# Recognition of SdhE by a helical minibinder

SdhE from Gammaproteobacteria is a small assembly factor that helps attach FAD to succinate dehydrogenase.

Target sequence: MKDPANHDFFEHPEKLRWACRRGMLELDVLLGNFLSEAYPELAREDKKRFVALLNCSDPELFAWLMGSATPEDSDLARITEIIHSHALSRF

Starting binder, 94 residues: QSLFEEKAEGLSDLAINIGVQLQLFLNKPLGLSEKQFLKIFDHYKEIADNPSDDYDKDADKIIEKHKETFKGKEKSVKKLRKFLKKLIVAMANQ

Structure prediction before any mutation:
């Protein structure tokens, strides 16, 4: 069941950009670049996965995106891999 | 606050973006720690701020200085060398 607050991100794109600003430099750079460069072209289900990822804690996001941990949830694992692949392809 | 964030004070946006991407490349494919990343990033920055006329040799200098860190990872190091050259070019064209 979708959280009404999470659904609001699809209707209010500015809130999505705000949610990407985590206050941790590496996350802000990674998520901000992804939002600007890859998110618009994502399939709808992957956009939902990205929104769900943004509801996770900053320590979880850092471990998954910048560290070596992988989410146990398959939807979160999928979107973190998409984000990682985008970051490595930017050059 | 991460160690990279402390180091990033005073860096340009381009250098910060390069640092994040280098960290991802070193962490995920190569399994390097944040401290190992920071040593390599410092050396990259030193080289990229004063590149030679041969960017391949510049990338090789970084690989050679940190060769003990890369021991046993030679296949991934070939990809890293190409990536480092791209990063040096990006900084030089700033």
């Amino acid at each position: 069941m979708k959280d009404p607050a999470n659904h609001d991100f699809f209707e209010h794109p500015e809130k999505l950009r705000w949610a990407c600003r985590r206050g941790m430099l590496e996350l802000d750079v990674l998520l901000g670049n992804f939002l600007s460069e890859a998110y618009p072209e994502l399939a709808r289900e992957d956009k939902k996965r990205f929104v769900a990822l943004l509801n996770c804690s900053d320590p979880e996001l850092f471990a998954w995106l910048m560290g070596s941990a992988t989410p146990e949830d398959s939807d979160l694992a999928r979107i973190t891999e998409i984000i990682h692949s985008h970051a490595l392809s930017r050059f | 606050q991460s160690l990279f964030e402390e180091k990033a004070e005073g860096l340009s946006d381009l250098a910060i973006n390069i640092g994040v991407q280098l960290q991802l490349f070193l962490n995920k494919p190569l399994g390097l720690s944040e401290k190992q990343f920071l040593k390599i990033f410092d050396h990259y920055k030193e080289i990229a701020d004063n590149p030679s006329d041969d960017y391949d040799k510049d990338a090789d200098k970084i690989i050679e200085k940190h060769k003990e860190t890369f021991k046993g990872k030679e296949k991934s190091v070939k990809k890293l060398r190409k990536f480092l050259k791209k990063l040096i070019v990006a900084m030089a064209n700033q």

The site was largely helical. Target Leu25 and Glu26 lay at one end, target Val29, Asn33 and Met66 toward the middle, and target His84, Leu88 and Phe91 along the C-terminal stretch. The binder laid its second helix across this surface, with further contacts from its first and fifth helices.

All structures and outcomes described here were predicted by computation, and none was measured in the laboratory. Each trial made a pair of edits to the template, meaning the best design up to that point. Residues belong to the binder unless marked as the target's.

## Trial 1. Phe4→Gln and Leu24→Phe

Phe4, in the first helix, rested against target Leu25 and Glu26, while Leu24, in the second, met target Met66 and His84. Replacing them was predicted to be severely damaging, and no reliable binding arrangement emerged. Glutamine may have given up useful nonpolar surface, or the larger ring at position 24 may have crowded the interface.

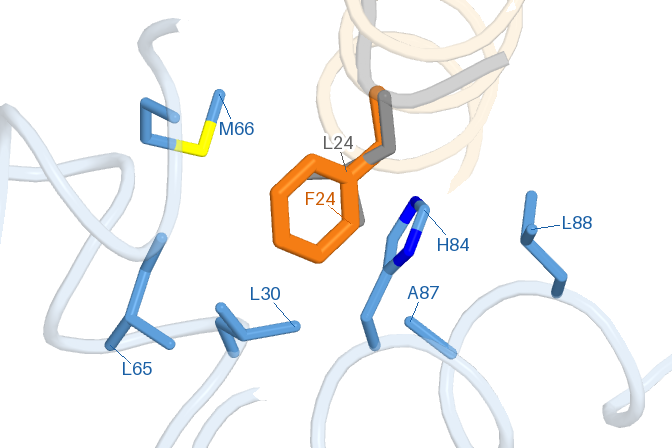
Leu24→Phe near target Met66, His84 and Leu88, with the old side chain in gray, the new one in orange and target residues in blue. Here and below, any dashes link polar atoms that lie close in one sampled model; the text follows the consensus of the predictions, so the two can differ.

## Trial 2. Asn17→Trp and Phe25→Tyr

On the second helix, Asn17 hydrogen-bonded to target Asn33 and Phe25 lay against target Leu88. The variant underperformed in silico. Tryptophan spread over target Val29, Leu30, Asn33, Ala87 and Phe91, and tyrosine kept the old contact, but Asn27 left target Gly67. The broader packing perhaps failed to repay the lost hydrogen bond.

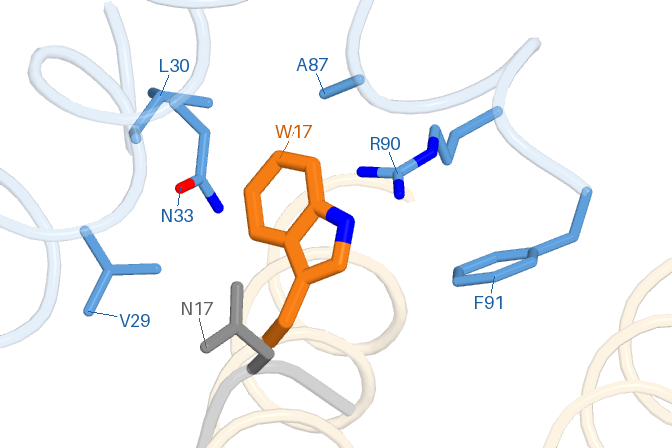
Asn17→Trp among target Val29, Leu30, Asn33 and Phe91.

## Trial 3. Glu5→Asp and Ala8→Leu

In the first helix, Glu5 leaned on target Leu25, close to the like charge of target Glu26, and Ala8 only grazed that leucine. The calculation strongly disfavored the pair and could not place the binder with confidence. Aspartate keeps the charge with less reach and a weaker helical preference, while leucine may have needed more room than was available.

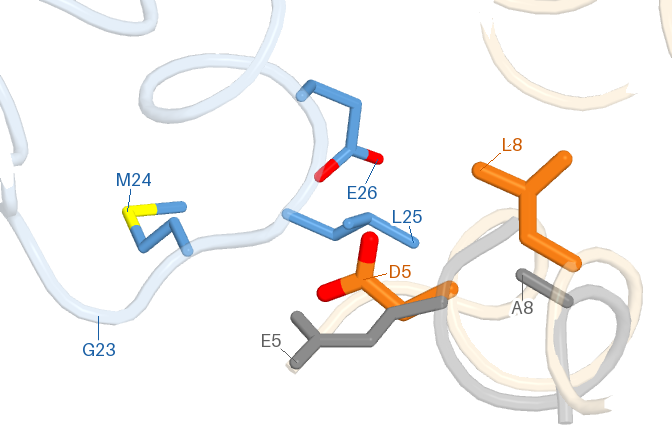
Glu5→Asp and Ala8→Leu beside target Met24, Leu25 and Glu26.

## Trial 4. Ile16→Asn and Glu34→Arg

Ile16, in the second helix, touched target Leu25, and Glu34, in the third, sat near target Glu26. Predicted binding was greatly reduced, with no dependable model of the complex. Reversing the charge might have been expected to relieve repulsion, which casts suspicion on the loss of the hydrophobic isoleucine, although neither edit was tried alone.

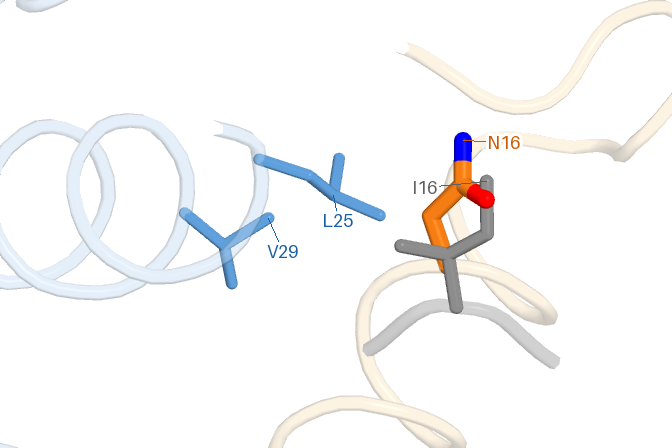
Ile16→Asn next to target Leu25 and Val29.

## Trial 5. Glu5→Asn and Val20→Ser

Glu5 bordered target Leu25, while Val20, in the second helix, nestled among target Glu26, Val29 and Met66. These edits were predicted to destabilize the complex severely, leaving its geometry uncertain. A small hydroxyl group was probably a poor substitute for valine in this central position, whatever was gained by removing the charge at position 5.

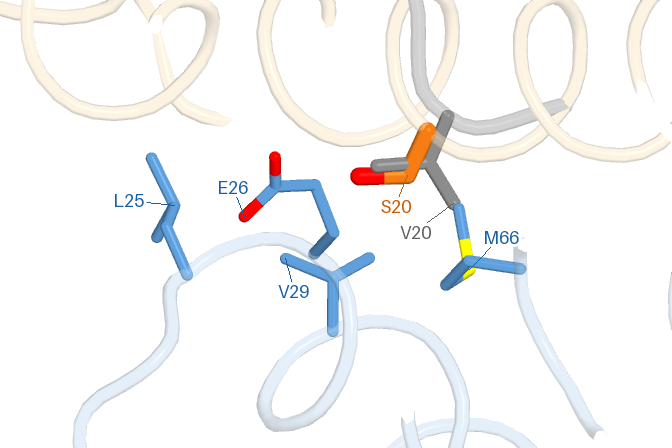
Val20→Ser with target Leu25, Glu26, Val29 and Met66.

## Trial 6. Phe25→Asp and Asn27→Leu

Phe25 covered target Leu88. Further along the helix, Asn27 hydrogen-bonded to the backbone of target Met66 and touched target Gly67. The variant fell far below the template in silico and had no convincing bound structure. Aspartate would put a charge against a hydrophobic partner, and a leucine side chain cannot form hydrogen bonds, so both edits may have contributed.

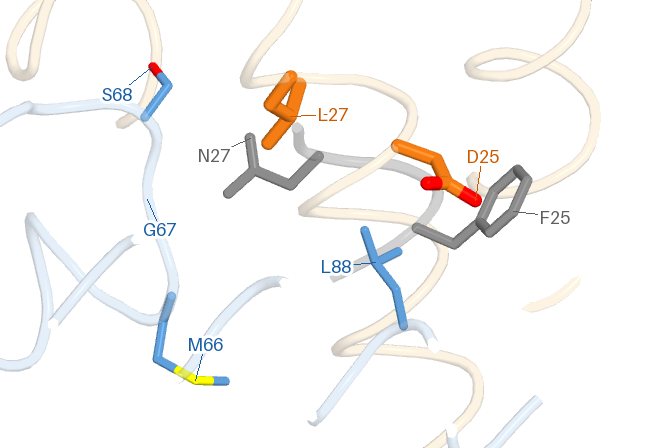
Asn27→Leu and Phe25→Asp near target Met66, Gly67 and Leu88.

## Trial 7. Ala8→Ser and Val20→Ala

Ala8 lay at the fringe of target Leu25, and Val20 filled the space between target Glu26, Val29 and Met66. Predicted binding dropped sharply, and the binder's placement became unreliable. Since alanine is nonpolar and suits a helix, this result and trial 5 suggested that position 20 needed bulk, though the serine could have shared the blame.

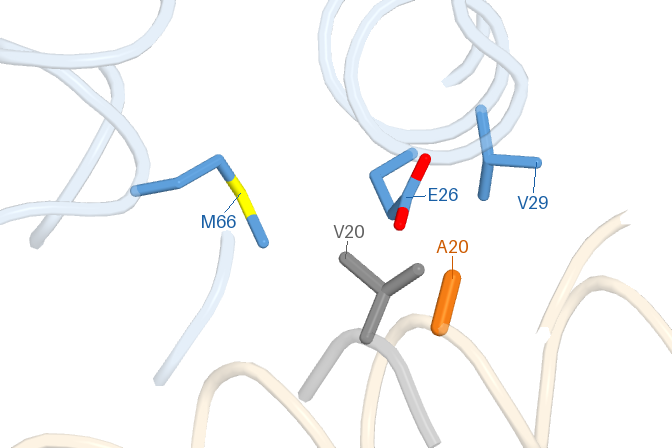
Val20→Ala facing target Glu26, Val29 and Met66.

## Trial 8. Ser2→His and Leu87→Ser

Ser2, in the N-terminal loop, hydrogen-bonded to target Glu26, and Leu87, in the fifth helix, contacted target Phe91. The edits were predicted to be tolerated, without a gain, so the template was retained. Histidine settled against target Met24 and Phe62, whereas Ser87 found no lasting partner. Lys28 traded its backbone bond to target Gly67 for contact with target Ser68. The gains and losses may have cancelled, or each mattered little.

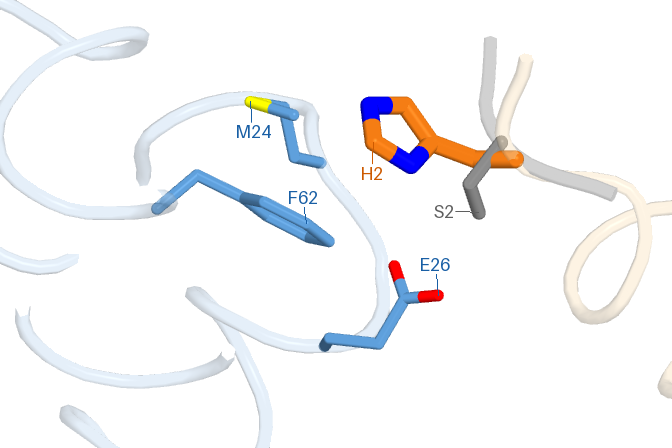
Ser2→His with target Met24, Glu26 and Phe62.

## Trial 9. Ala8→Glu and Ile16→Gln

Both original residues faced target Leu25, Ile16 closely and Ala8 marginally. Their replacement was heavily disfavored by the calculation. Glutamine still reached the leucine, as Val20 now did, and the Leu3 backbone bonded to target Glu26. However, Glu8 made no stable contact, Glu5 withdrew, and Asn17 lost its bond to target Asn33. Polar groups around a hydrophobic side chain may have shifted the whole fit.

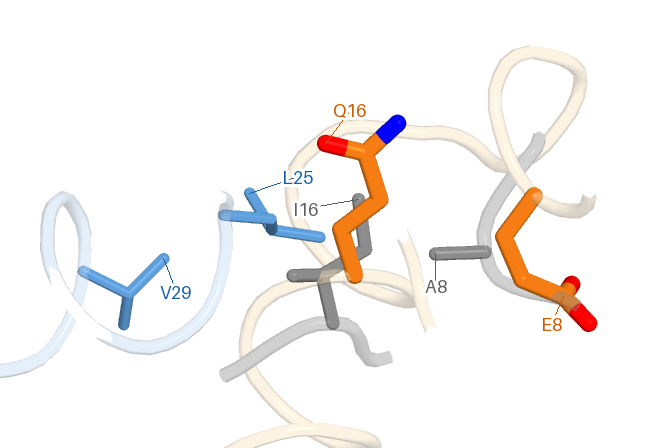
Ile16→Gln and Ala8→Glu around target Leu25 and Val29.

## Trial 10. Ala8→Asp and Lys28→Val

Ala8 brushed target Leu25, while Lys28, in the second helix, bonded to the backbone of target Trp64 and Gly67 and lay along target His84. A large loss of binding was predicted. Valine scarcely reached target Gly67 and His84, aspartate had no steady partner, and Glu5 again left target Leu25. Losing lysine's reach and adding an acid to the first helix were both plausible causes.

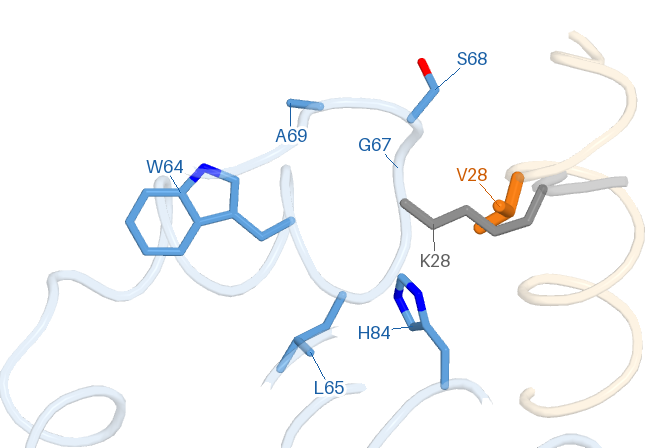
Lys28→Val near target Trp64, Gly67 and His84.

## Trial 11. Pro29→Asn and Ser33→Asp

Neither Pro29, in the second helix, nor Ser33, in the following loop, made a persistent contact with the target. Predicted binding was greatly improved, and the variant became the template. The new residues also stayed off the target, but Lys28 formed a salt bridge with target Glu81 and Gln21 bonded to target Arg90. Asn27 and Lys28 gave up their bonds to the target backbone. Removing proline may have relaxed the helix and repositioned its side chains, though the aspartate could also have helped.

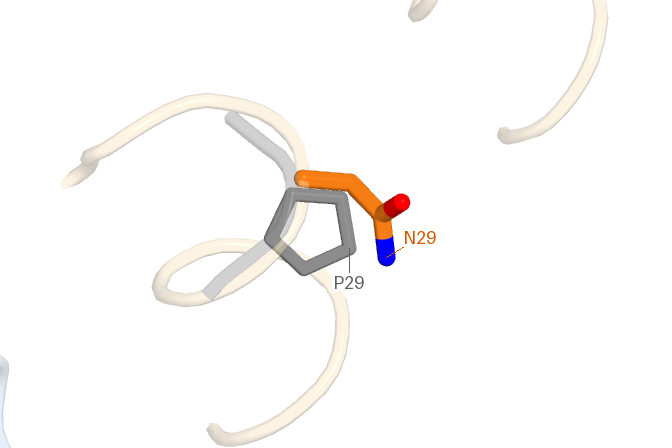
Pro29→Asn, with no target residue near enough to be drawn.

## Trial 12. Glu5→Pro and Ile16→Arg

In the new template both residues touched target Leu25, and Glu5 also bonded to its backbone. The pair was predicted to be damaging. Proline contacted target Leu25 and Glu26 without that bond, arginine only skimmed the leucine, and Phe4 lost touch with target Glu26. A looser enclosure of the leucine was a likely explanation.

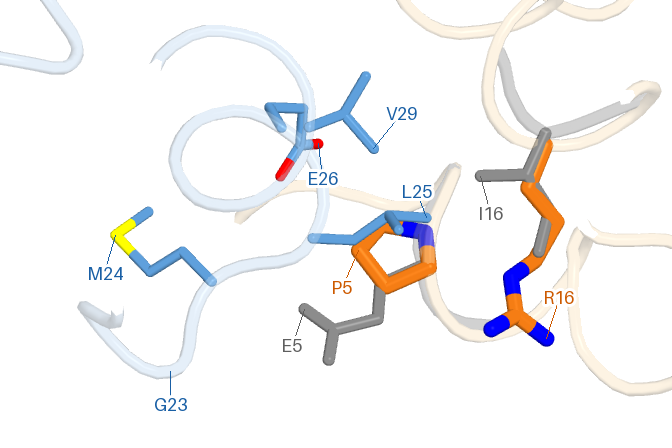
Glu5→Pro and Ile16→Arg beside target Leu25, Glu26 and Val29.

## Trial 13. Gln21→Ile and Gln23→Leu

On the second helix, Gln21 hydrogen-bonded to target Arg90 and the backbone of target Ala87 while touching target Phe91. Gln23 rested on target Met66. Predicted binding was essentially unchanged, and the edits were not carried forward. Isoleucine lay against target Arg90 and Phe91, and leucine against target Met66, suggesting that nonpolar contact could stand in for the hydrogen bonds of Gln21.

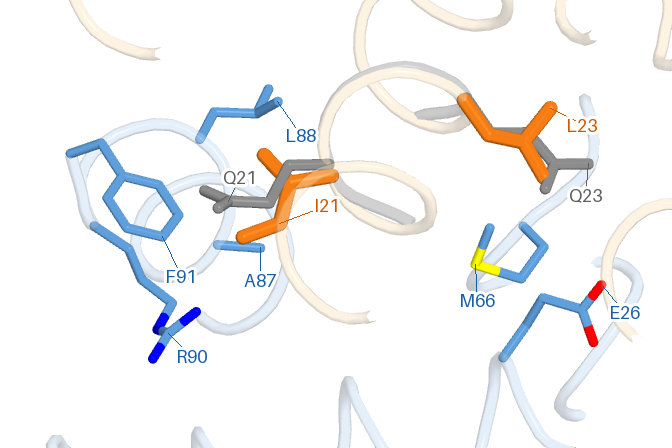
Gln21→Ile and Gln23→Leu with target Met66, Ala87, Arg90 and Phe91.

## Trial 14. Glu5→Trp and Lys28→Asn

Glu5 supplied a hydrogen bond to the backbone of target Leu25, and Lys28 the salt bridge to target Glu81. In silico, the variant underperformed by a wide margin. Tryptophan kept only the packing against the leucine, asparagine bonded to target His84 instead, and Gln21 lost its bond to target Arg90. The new contacts apparently could not make up for the lost polar interactions.

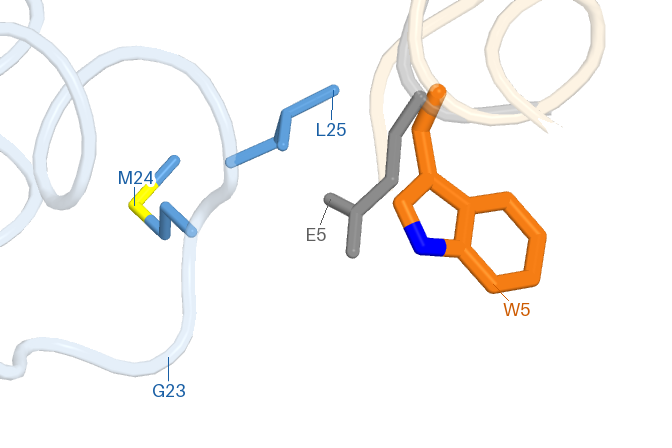
Glu5→Trp beside target Gly23, Met24 and Leu25.

## Trial 15. Gln23→Met and Lys86→Phe

Gln23 adjoined target Met66, and Lys86, in the fifth helix, made only glancing contact with target Phe91. The calculation disfavored this combination. Methionine reached target Glu26 as well as Met66, and phenylalanine met target Phe91, but Ala90 lost contact with that ring and Gln21 its bond to target Arg90. The added bulk may have displaced existing interactions.

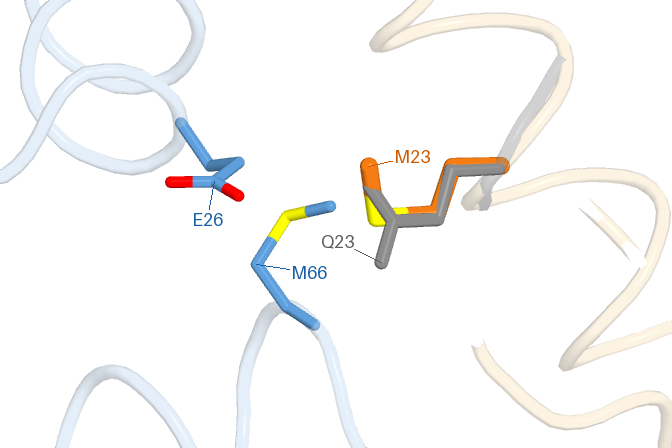
Gln23→Met next to target Glu26 and Met66.

## Trial 16. Ser2→Arg and Leu87→Pro

Ser2 bonded to target Glu26, and Leu87 flanked target Phe91. The edits were predicted to destabilize the complex. Neither new residue held a contact, Ala90 parted from target Phe91, and Gln21 no longer bonded to target Arg90. Both positions had accepted other residues in trial 8, so distortion of the fifth helix by proline was a reasonable, if unproven, explanation.

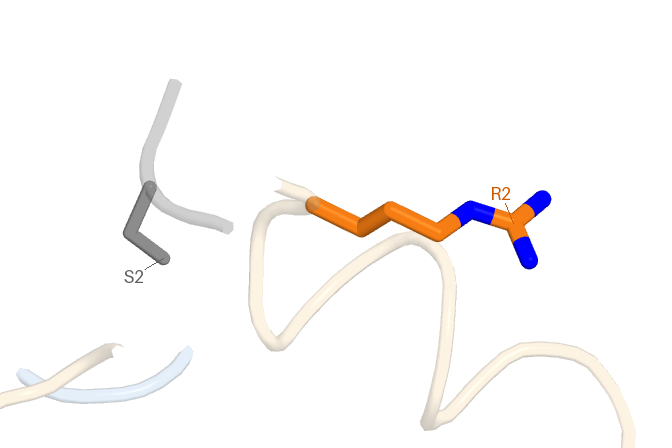
Ser2→Arg, with the old binder laid onto the new pose and no target residue close enough to be drawn.

## Trial 17. Lys7→Tyr and Gln21→Ala

Lys7, in the first helix, had no regular partner on the target, whereas Gln21 engaged target Ala87, Arg90 and Phe91. The pair was predicted to be advantageous and entered the template. Tyrosine made no steady contact, and alanine touched only target Phe91. Meanwhile, Leu24 regained its contact with target Met66, and Asn27 its bond to that residue's backbone. The smaller side chain may have let the second helix seat better, although an indirect effect of tyrosine remained possible.

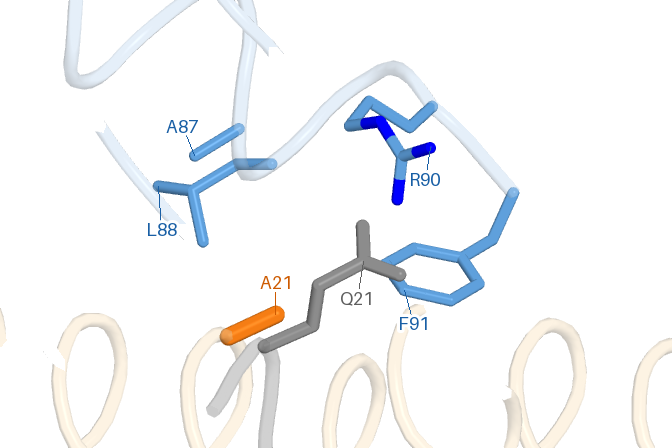
Gln21→Ala facing target Ala87, Leu88, Arg90 and Phe91.

## Trial 18. Glu5→Met and Ala21→Phe

Glu5 still held target Leu25 through packing and a backbone hydrogen bond, and Ala21 abutted target Phe91. Predicted binding was much reduced. Methionine hardly met the leucine. Phenylalanine contacted target Leu30, Asn33, Ala87, Arg90 and Phe91, but Asn17 lost a bond to target Arg90 and Ile18 its contact with target Phe91. The ring may have acted as a wedge, compounding the loss at position 5.

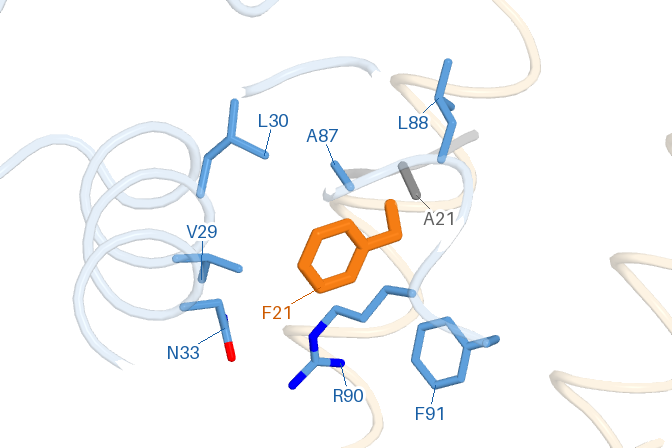
Ala21→Phe among target Leu30, Asn33, Ala87, Arg90 and Phe91.

## Trial 19. Asn17→Asp and Ala21→Ile

Asn17 hydrogen-bonded to target Asn33 and Arg90, one helical turn from the contact between Ala21 and target Phe91. The edits were predicted to be highly damaging, and no trustworthy complex was obtained. Isoleucine had been tolerated in trial 13, so partly burying a charge at position 17 was the likelier cause, though the surrounding sequence differed.

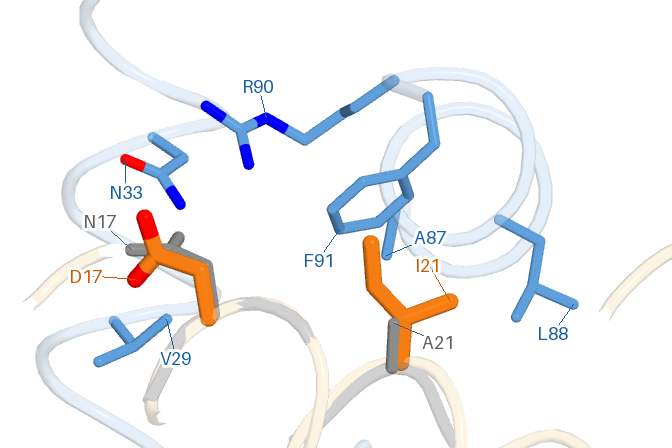
Asn17→Asp and Ala21→Ile near target Asn33, Arg90 and Phe91, with the variant laid onto the earlier design's pose.

## The resulting design and the preferences of SdhE

The best design came from trial 17. It carried Lys7→Tyr, Gln21→Ala, Pro29→Asn and Ser33→Asp, had a confidently modelled interface, and far outperformed the starting binder in silico.

Final sequence: QSLFEEYAEGLSDLAINIGVALQLFLNKNLGLDEKQFLKIFDHYKEIADNPSDDYDKDADKIIEKHKETFKGKEKSVKKLRKFLKKLIVAMANQ

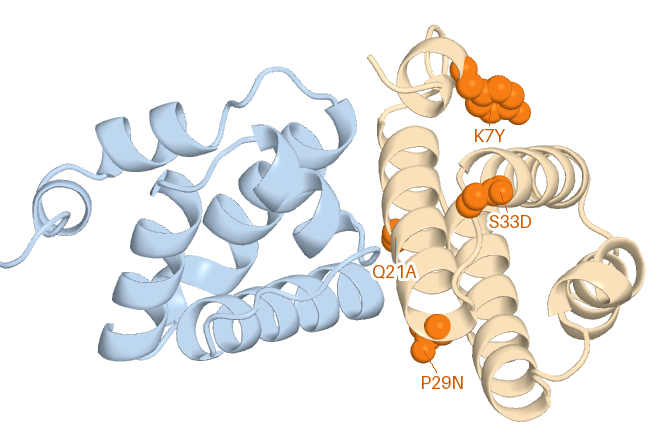
The final complex, with the target in pale blue, the binder in pale orange and side chains that differ from the start as orange spheres.

Because edits came in pairs, the needs of single positions remained inferences. The predictions favored a fitted hydrophobic face: Phe4 and Ile16 around target Leu25, Val20 against target Val29 and Met66, and Leu24 and Phe25 over target Met66, His84 and Leu88. They also favored specific polar partners: Glu5 for the backbone of target Leu25 despite the nearby like charge, neutral Asn17 for target Asn33 and Arg90, Asn27 for the backbone of target Met66, and the long, positive Lys28 for target Glu81.

The preferred design had a small residue at position 21 and no proline at 29, while positions 2, 23 and 87 allowed some variation. The calculations disfavored variants with polar residues on the hydrophobic face, a smaller side chain at 20, a replacement for Ala8, or proline in the first or fifth helix. Variants with large aromatic residues at 17, 21 or 86 touched more of the target, yet were predicted to bind less well.